The binder covered a stretch of β-sheet on a YadA family autotransporter adhesin from Pseudomonadota, a surface of aliphatic side chains, aromatic rings and glycines interspersed with polar residues. It was a 68-residue minibinder that laid two helices across these strands. None of the designs was made or assayed, so every structure and binding effect described here is a prediction.

Target sequence: MLTLVLLQQLLVGKPLPIADTVKTGDTTIDTNGLTIVGGPSITKTGINAAGTKVTNVKAGTEDTDAVNFSQLKATEKNINNKINNIDSKVNKVDKRLRAGIAGATATAGLPQAYLPGKSMLATAGDTYRNEAAIAVGYSRISDNGKVIYKLTGNSNTRGDFGGSIGMGYQW

Starting binder, the first working design: DDDDREERRRFFERAQLRALEGMDAVLAKFDELEEAFEDEDGDDLSEHLEEGKEEFEAAQERFRRRLQ

Co-folded model of the target and the binder:
Amino acid sequence: MLTLVLLQQLLVGKPLPIADTVKTGDTTIDTNGLTIVGGPSITKTGINAAGTKVTNVKAGTEDTDAVNFSQLKATEKNINNKINNIDSKVNKVDKRLRAGIAGATATAGLPQAYLPGKSMLATAGDTYRNEAAIAVGYSRISDNGKVIYKLTGNSNTRGDFGGSIGMGYQW
Amino acid sequence: DDDDREERRRFFERAQLRALEGMDAVLAKFDELEEAFEDEDGDDLSEHLEEGKEEFEAAQERFRRRLQ
Repeated sequence: MLTLVLLQQLLVGKPLPIADTVKTGDTTIDTNGLTIVGGPSITKTGINAAGTKVTNVKAGTEDTDAVNFSQLKATEKNINNKINNIDSKVNKVDKRLRAGIAGATATAGLPQAYLPGKSMLATAGDTYRNEAAIAVGYSRISDNGKVIYKLTGNSNTRGDFGGSIGMGYQW
Repeated sequence: DDDDREERRRFFERAQLRALEGMDAVLAKFDELEEAFEDEDGDDLSEHLEEGKEEFEAAQERFRRRLQ
């Protein structure tokens, strides 16, 4: 008898305030969401993990998915690999450019024919920042001394080649 | 002593190879220039260039033979 009356009072006389608010200790559920004093929250403004981990996150696949830590680690590894490849390419380009400069400088050092009707075969070498090149030049002056042409070629320590054509008219 | 001689020999051999490669690059420039003057028949400059190329090729061949 008494037990049944107490149960009736709980079911009828006290509508559960759960329509508006439910509280248990530090946890509150209300119309704004779920909050835990000193802990995480889920509210109209979003989810606050309060410095705790969110674990068991499945790998994201859509643009608005969360990503997990394993996806970040994979991305970091891929980026590091690309950085290493770029570093290797920069070093290779640097050495090839240094060798090219050695070739151009060697070419600039080539003498040329200076007597009418004569030809000159010339060679020059240069070194530039641990790279080197050898240039060869052929030049020829016309019999009347007015026209000269010069053709050059070079080979460098990186296995690259260069060349040039020059012509002159003097009077 | 023996290592120094071998190092100098290798250096000289590599320099000779680069000189040969430089000569081949000069021949490539002759070919480019011949292409540029292809339509200039009977011209004194065109004939002068042909003579220069032949002279250069002869010098190149003599150099190659010395290295063999």

The first mutant combined R18M and K29I in helix 1 and was predicted to bind more weakly than the start. Binder R18 had rested on target I134, S155 and T157, while K29 had stretched over target L151, G163, S164 and I165. The mutant could not be placed reliably on the target, and neither mutation could be blamed alone.

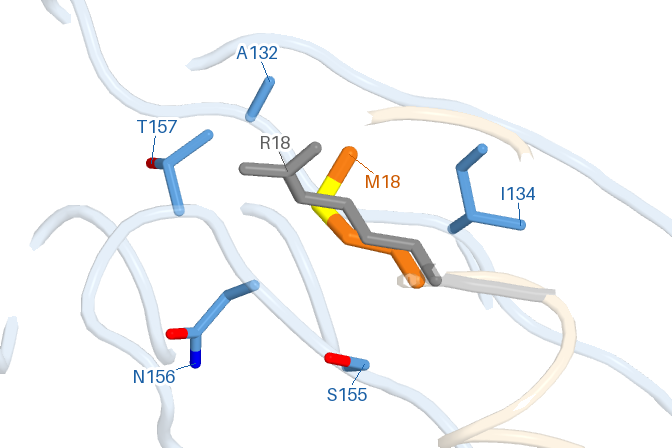
R18M beside target I134, S155 and T157, with the old side chain gray, the new one orange and target residues blue. In every panel, a dashed line is a polar contact in that particular model; the text counts only contacts that most of the models share.

G22A, in helix 1, was predicted to strengthen binding. The glycine had only grazed the sheet, whereas alanine settled against target V136 and N154. Its methyl group probably filled a small gap, and alanine also favors a helix more than glycine does. G22A entered the working design.

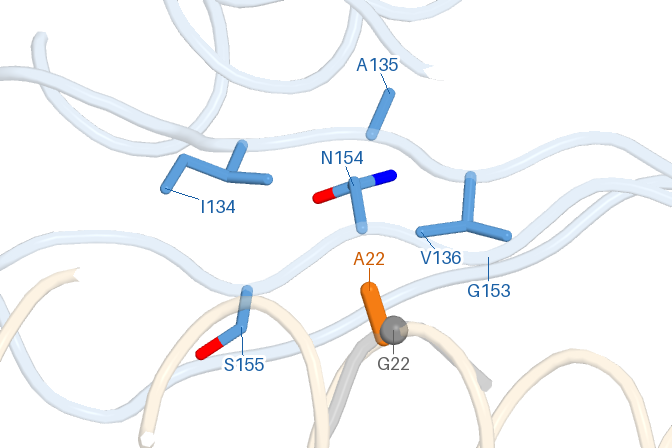
G22A among target V136, G153, N154 and S155.

R18M paired with A19T ranked higher than the working design, and both were kept. Arginine had touched target I134, S155 and N156, with a hydrogen bond to the N156 backbone. Methionine gave up that bond but also reached target A133 and T157, suggesting that a flexible nonpolar chain suited this patch. Binder position 19 only brushed target I134 and V136 before and after, and binder L45 lost contact with target M167. The contacts pointed toward M18, but neither mutation was tried alone.

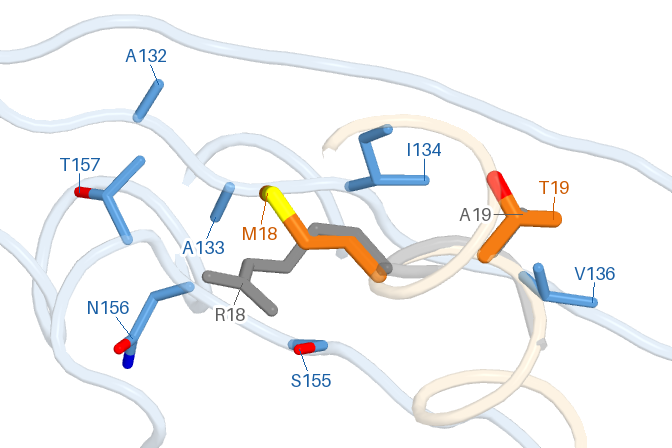
R18M and A19T near target A133, I134, V136, N156 and T157.

With M18L and L45I, predicted binding was weaker, and both were dropped. Leucine held on to target I134, S155 and N156 but missed A133 and T157, perhaps because its branched chain has less reach. Position 45, in helix 2, had no lasting contact in either form, while binder F37 gained one with target M167. Shortening residue 18 was a plausible cause, though not an isolated one.

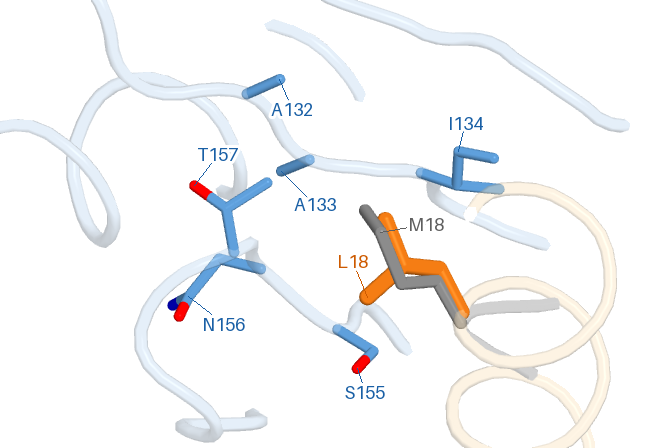
M18L with target A133, I134, S155, N156 and T157.

The helix 1 pair V26I and L33K was predicted to impair binding severely. Binder V26 had sat against target V136 and T152, and L33 against target I165 and M167; the mutant had no dependable bound structure. Either crowding by isoleucine or a charge on a nonpolar patch could have been responsible. Neither mutation was retained.

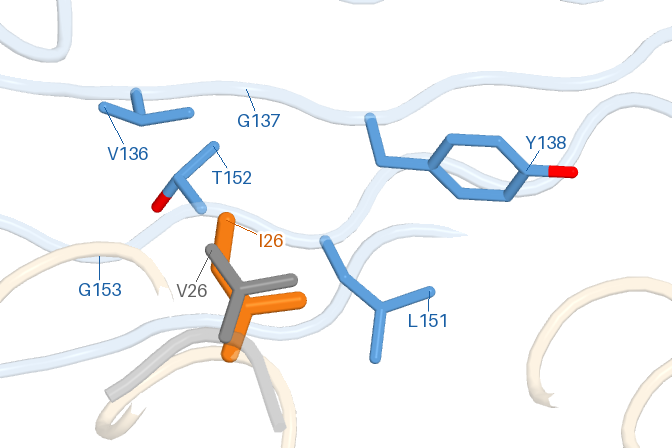
V26I near target V136, L151 and T152.

A25M, also in helix 1, was predicted to improve binding and was carried forward. Alanine had reached only target G153, while methionine extended to F161 and G162 as well. Glycines leave open space on a sheet, and the longer chain likely filled it while leaning on the neighboring ring. Binder E21, F30 and L45 also picked up contacts with target F161, Y149 and M167, respectively.

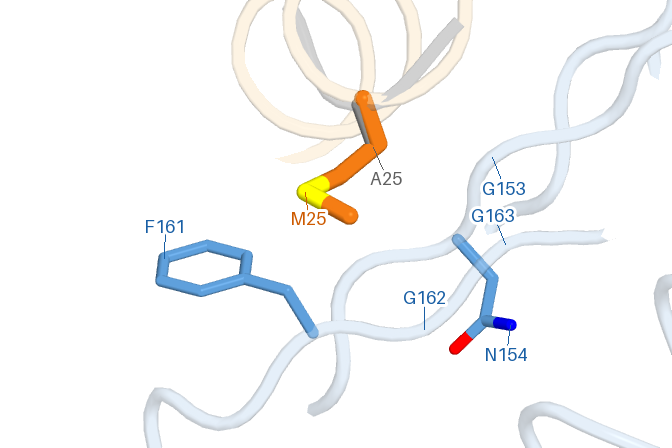
A25M beside target G153, F161 and G162.

The mutant carrying R14T and L49F ranked lower and was set aside. In helix 1, R14 had lain against target loop residue T157 and hydrogen-bonded to its backbone; the shorter threonine made no persistent contact. In helix 2, F49 kept leucine's contact with target Y149 and added M167, and binder L33 gained target L151. Losing the loop contact may have outweighed these additions, or the ring itself may have fitted poorly.

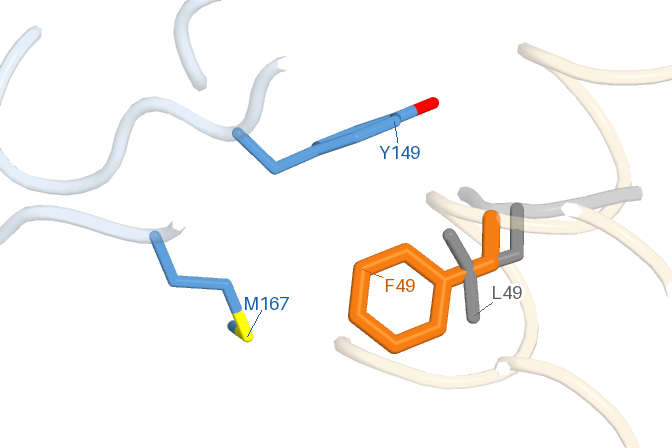
L49F with target Y149 and M167.

F56E, in helix 2, was predicted to weaken binding greatly. Phenylalanine had nestled among target L121, V136 and Y138, and with glutamate the binder's placement became uncertain. A carboxylate is costly to bury and probably could not substitute for a ring in this hydrophobic cluster. F56 stayed.

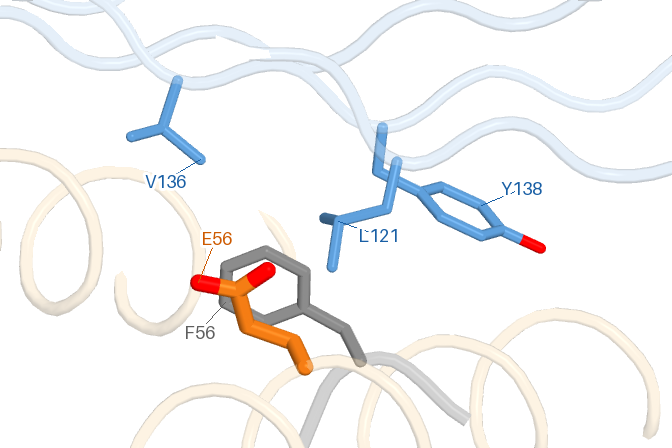
F56E among target L121, V136 and Y138.

K29F ranked far below the working design. The ring met the same target residues as lysine: L151, G163, S164 and I165. Nearby, however, binder M25 lost target G153 and G162, and binder V26 lost target V136, although L33 gained target L151. The rigid ring may have disturbed how helix 1 sat on the sheet, and it was not adopted.

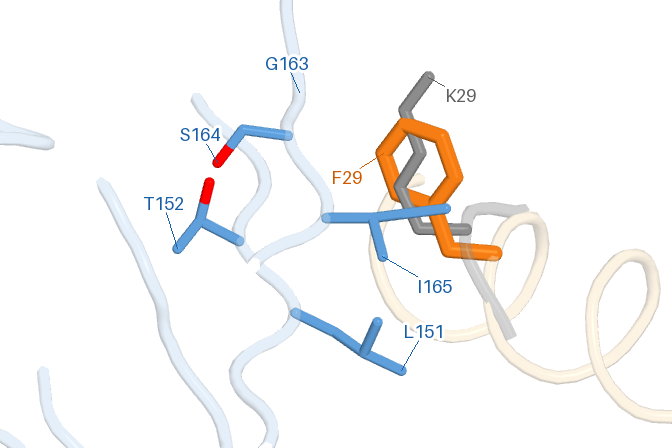
K29F beside target L151, G163, S164 and I165.

E32V left predicted binding about the same. At this helix 1 position, valine leaned on target I165, which glutamate had only skimmed. Binder L33 gained target L151, but M25 lost target G162. These changes may have offset one another, and the working design kept E32.

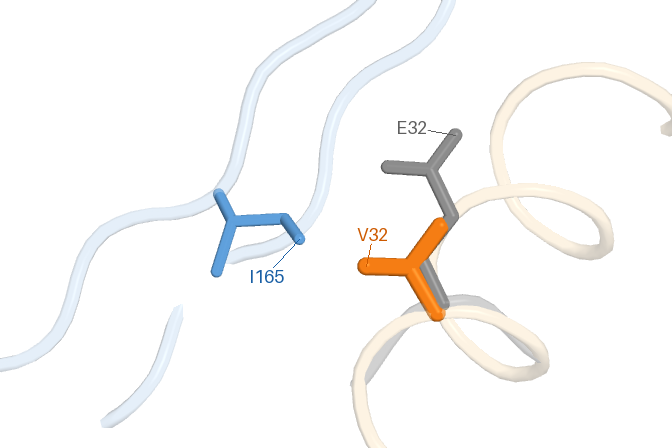
E32V next to target I165.

With G52L in helix 2, the mutant was predicted to bind far more weakly. Glycine had made only glancing contact with target Y138, R140 and Y149, and leucine pressed against Y138 and R140. Meanwhile binder K29, F30 and L45 lost target L151, Y149 and M167, respectively. The large target side chains probably left little room, so that leucine acted as a wedge. Glycine was retained.

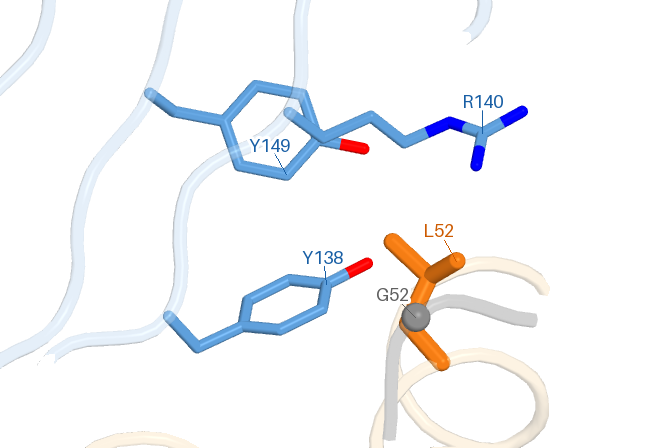
G52L near target Y138, R140 and Y149.

K29D was predicted to impair binding sharply and was discarded. Aspartate still touched target L151 and I165 and formed a hydrogen bond to the T152 backbone, but it no longer reached G163 or S164. Binder R14 also lost target T157. Together with K29F and the earlier pair containing K29I, this suggested that the site favored lysine's length and flexibility, and possibly its charge.

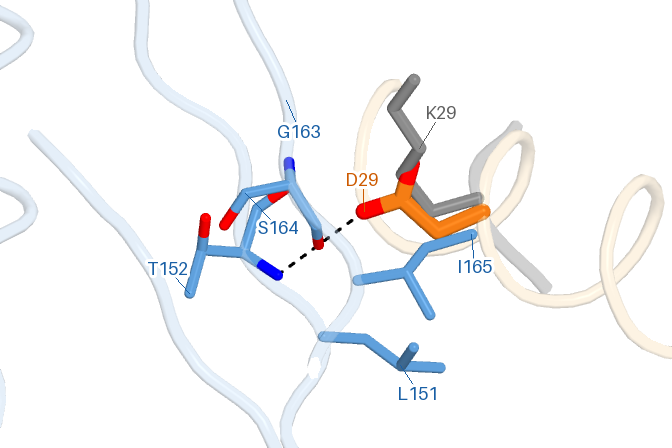
K29D with target L151, T152, G163, S164 and I165.

The H48L mutant was predicted to bind more tightly and became the working design. In helix 2, histidine had offered a hydrogen bond to target R140. Leucine instead fitted against target R140, S142 and Y149, and its backbone hydrogen-bonded to Y149. Close packing beside the tyrosine ring and the arginine chain was apparently worth more than the original polar link.

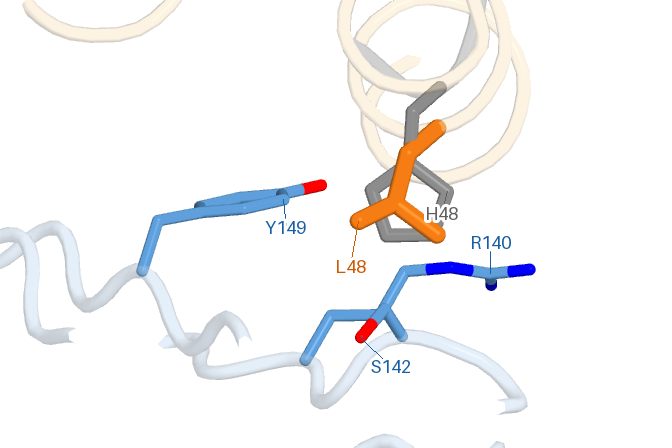
H48L among target R140, S142 and Y149.

Next door, L49R made predicted binding weaker, so leucine remained. Both side chains lay against target Y149, and the contacts did not explain the difference. Since the pair containing L49F had also ranked lower, a medium-sized aliphatic chain may have been the better fit.

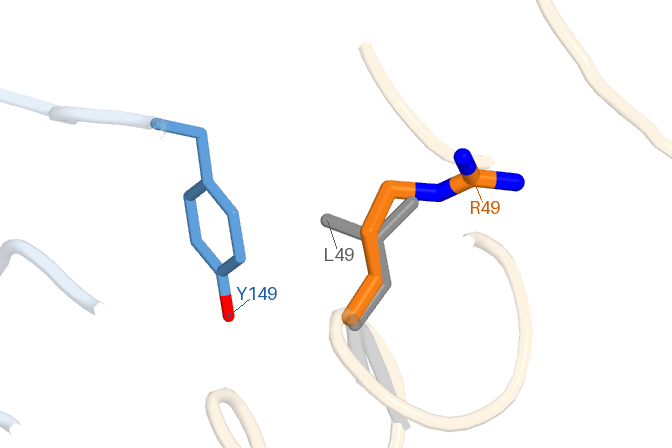
L49R beside target Y149.

R62Q ranked about level with the working design and was not taken up. Neither residue at this helix 2 position engaged the target consistently, which probably explained why removing the charge mattered so little.

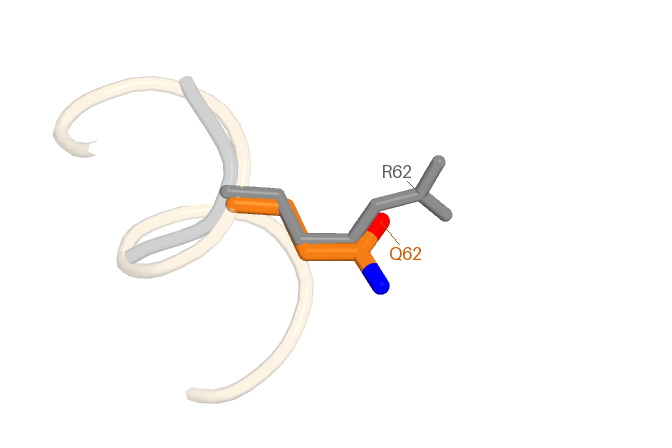
R62Q, with no target residue close enough to be drawn.

E21N, in helix 1, had no clear effect on predicted binding. Asparagine stayed against target F161 but lacked glutamate's hydrogen bond to target S155, implying that this bond added little. The working design was unchanged.

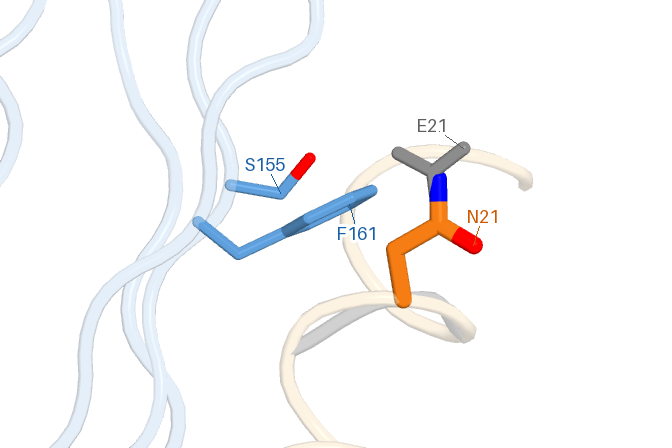
E21N near target S155 and F161.

After E51D, predicted binding was essentially unchanged, and E51 was kept. Glutamate had formed a salt bridge from helix 2 to target R140, which the shorter aspartate scarcely reached. The bridge may have been dispensable because binder E55 also paired with that arginine.

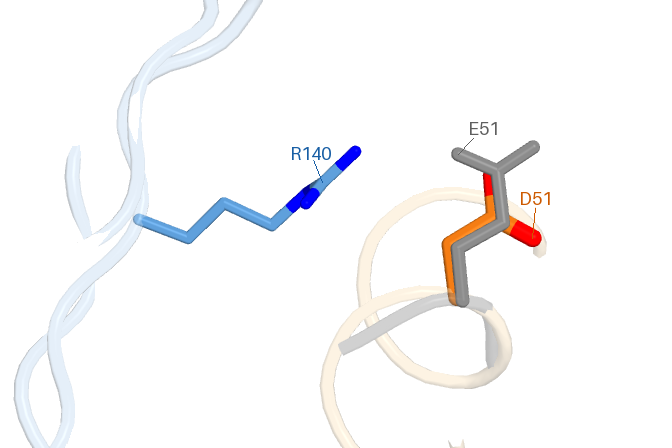
E51D next to target R140.

The best design overall carried R18M, A19T, G22A, A25M and H48L. It ranked far higher than the start, and its interface was predicted with confidence.

Final binder: DDDDREERRRFFERAQLMTLEAMDMVLAKFDELEEAFEDEDGDDLSELLEEGKEEFEAAQERFRRRLQ

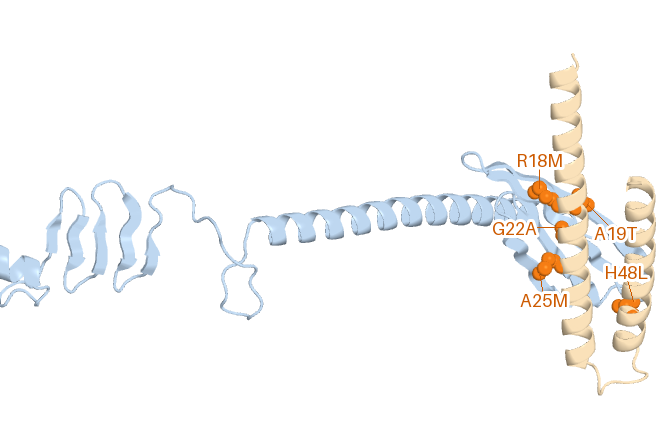
The whole final complex, with the target pale blue, the binder pale orange and the side chains that differ from the start as orange spheres.

The predictions favored a largely nonpolar binder face, with side chains sized to the space above the sheet. Along helix 1, that meant alanine at 22 against target V136 and N154, methionine at 25 over target G153 and G162, and probably methionine at 18 between target A133 and T157. Lysine at 29, spanning target L151 and G163 to I165, ranked above every alternative tried. Binder R14, V26 and L33 also appeared worth preserving, though they were changed only in pairs.

Along helix 2, the predictions favored leucines at 48 and 49 around target Y149, glycine at 52, and phenylalanine at 56 against target L121 and Y138. Binder F30 and E55 also contacted this region but were never varied, while the polar bonds of E21 and E51 seemed expendable. The changes predicted to be most worth avoiding were bulk at 52, a ring or short acid at 29, and charge in place of the hydrophobic residues at 49, 56 and possibly 33.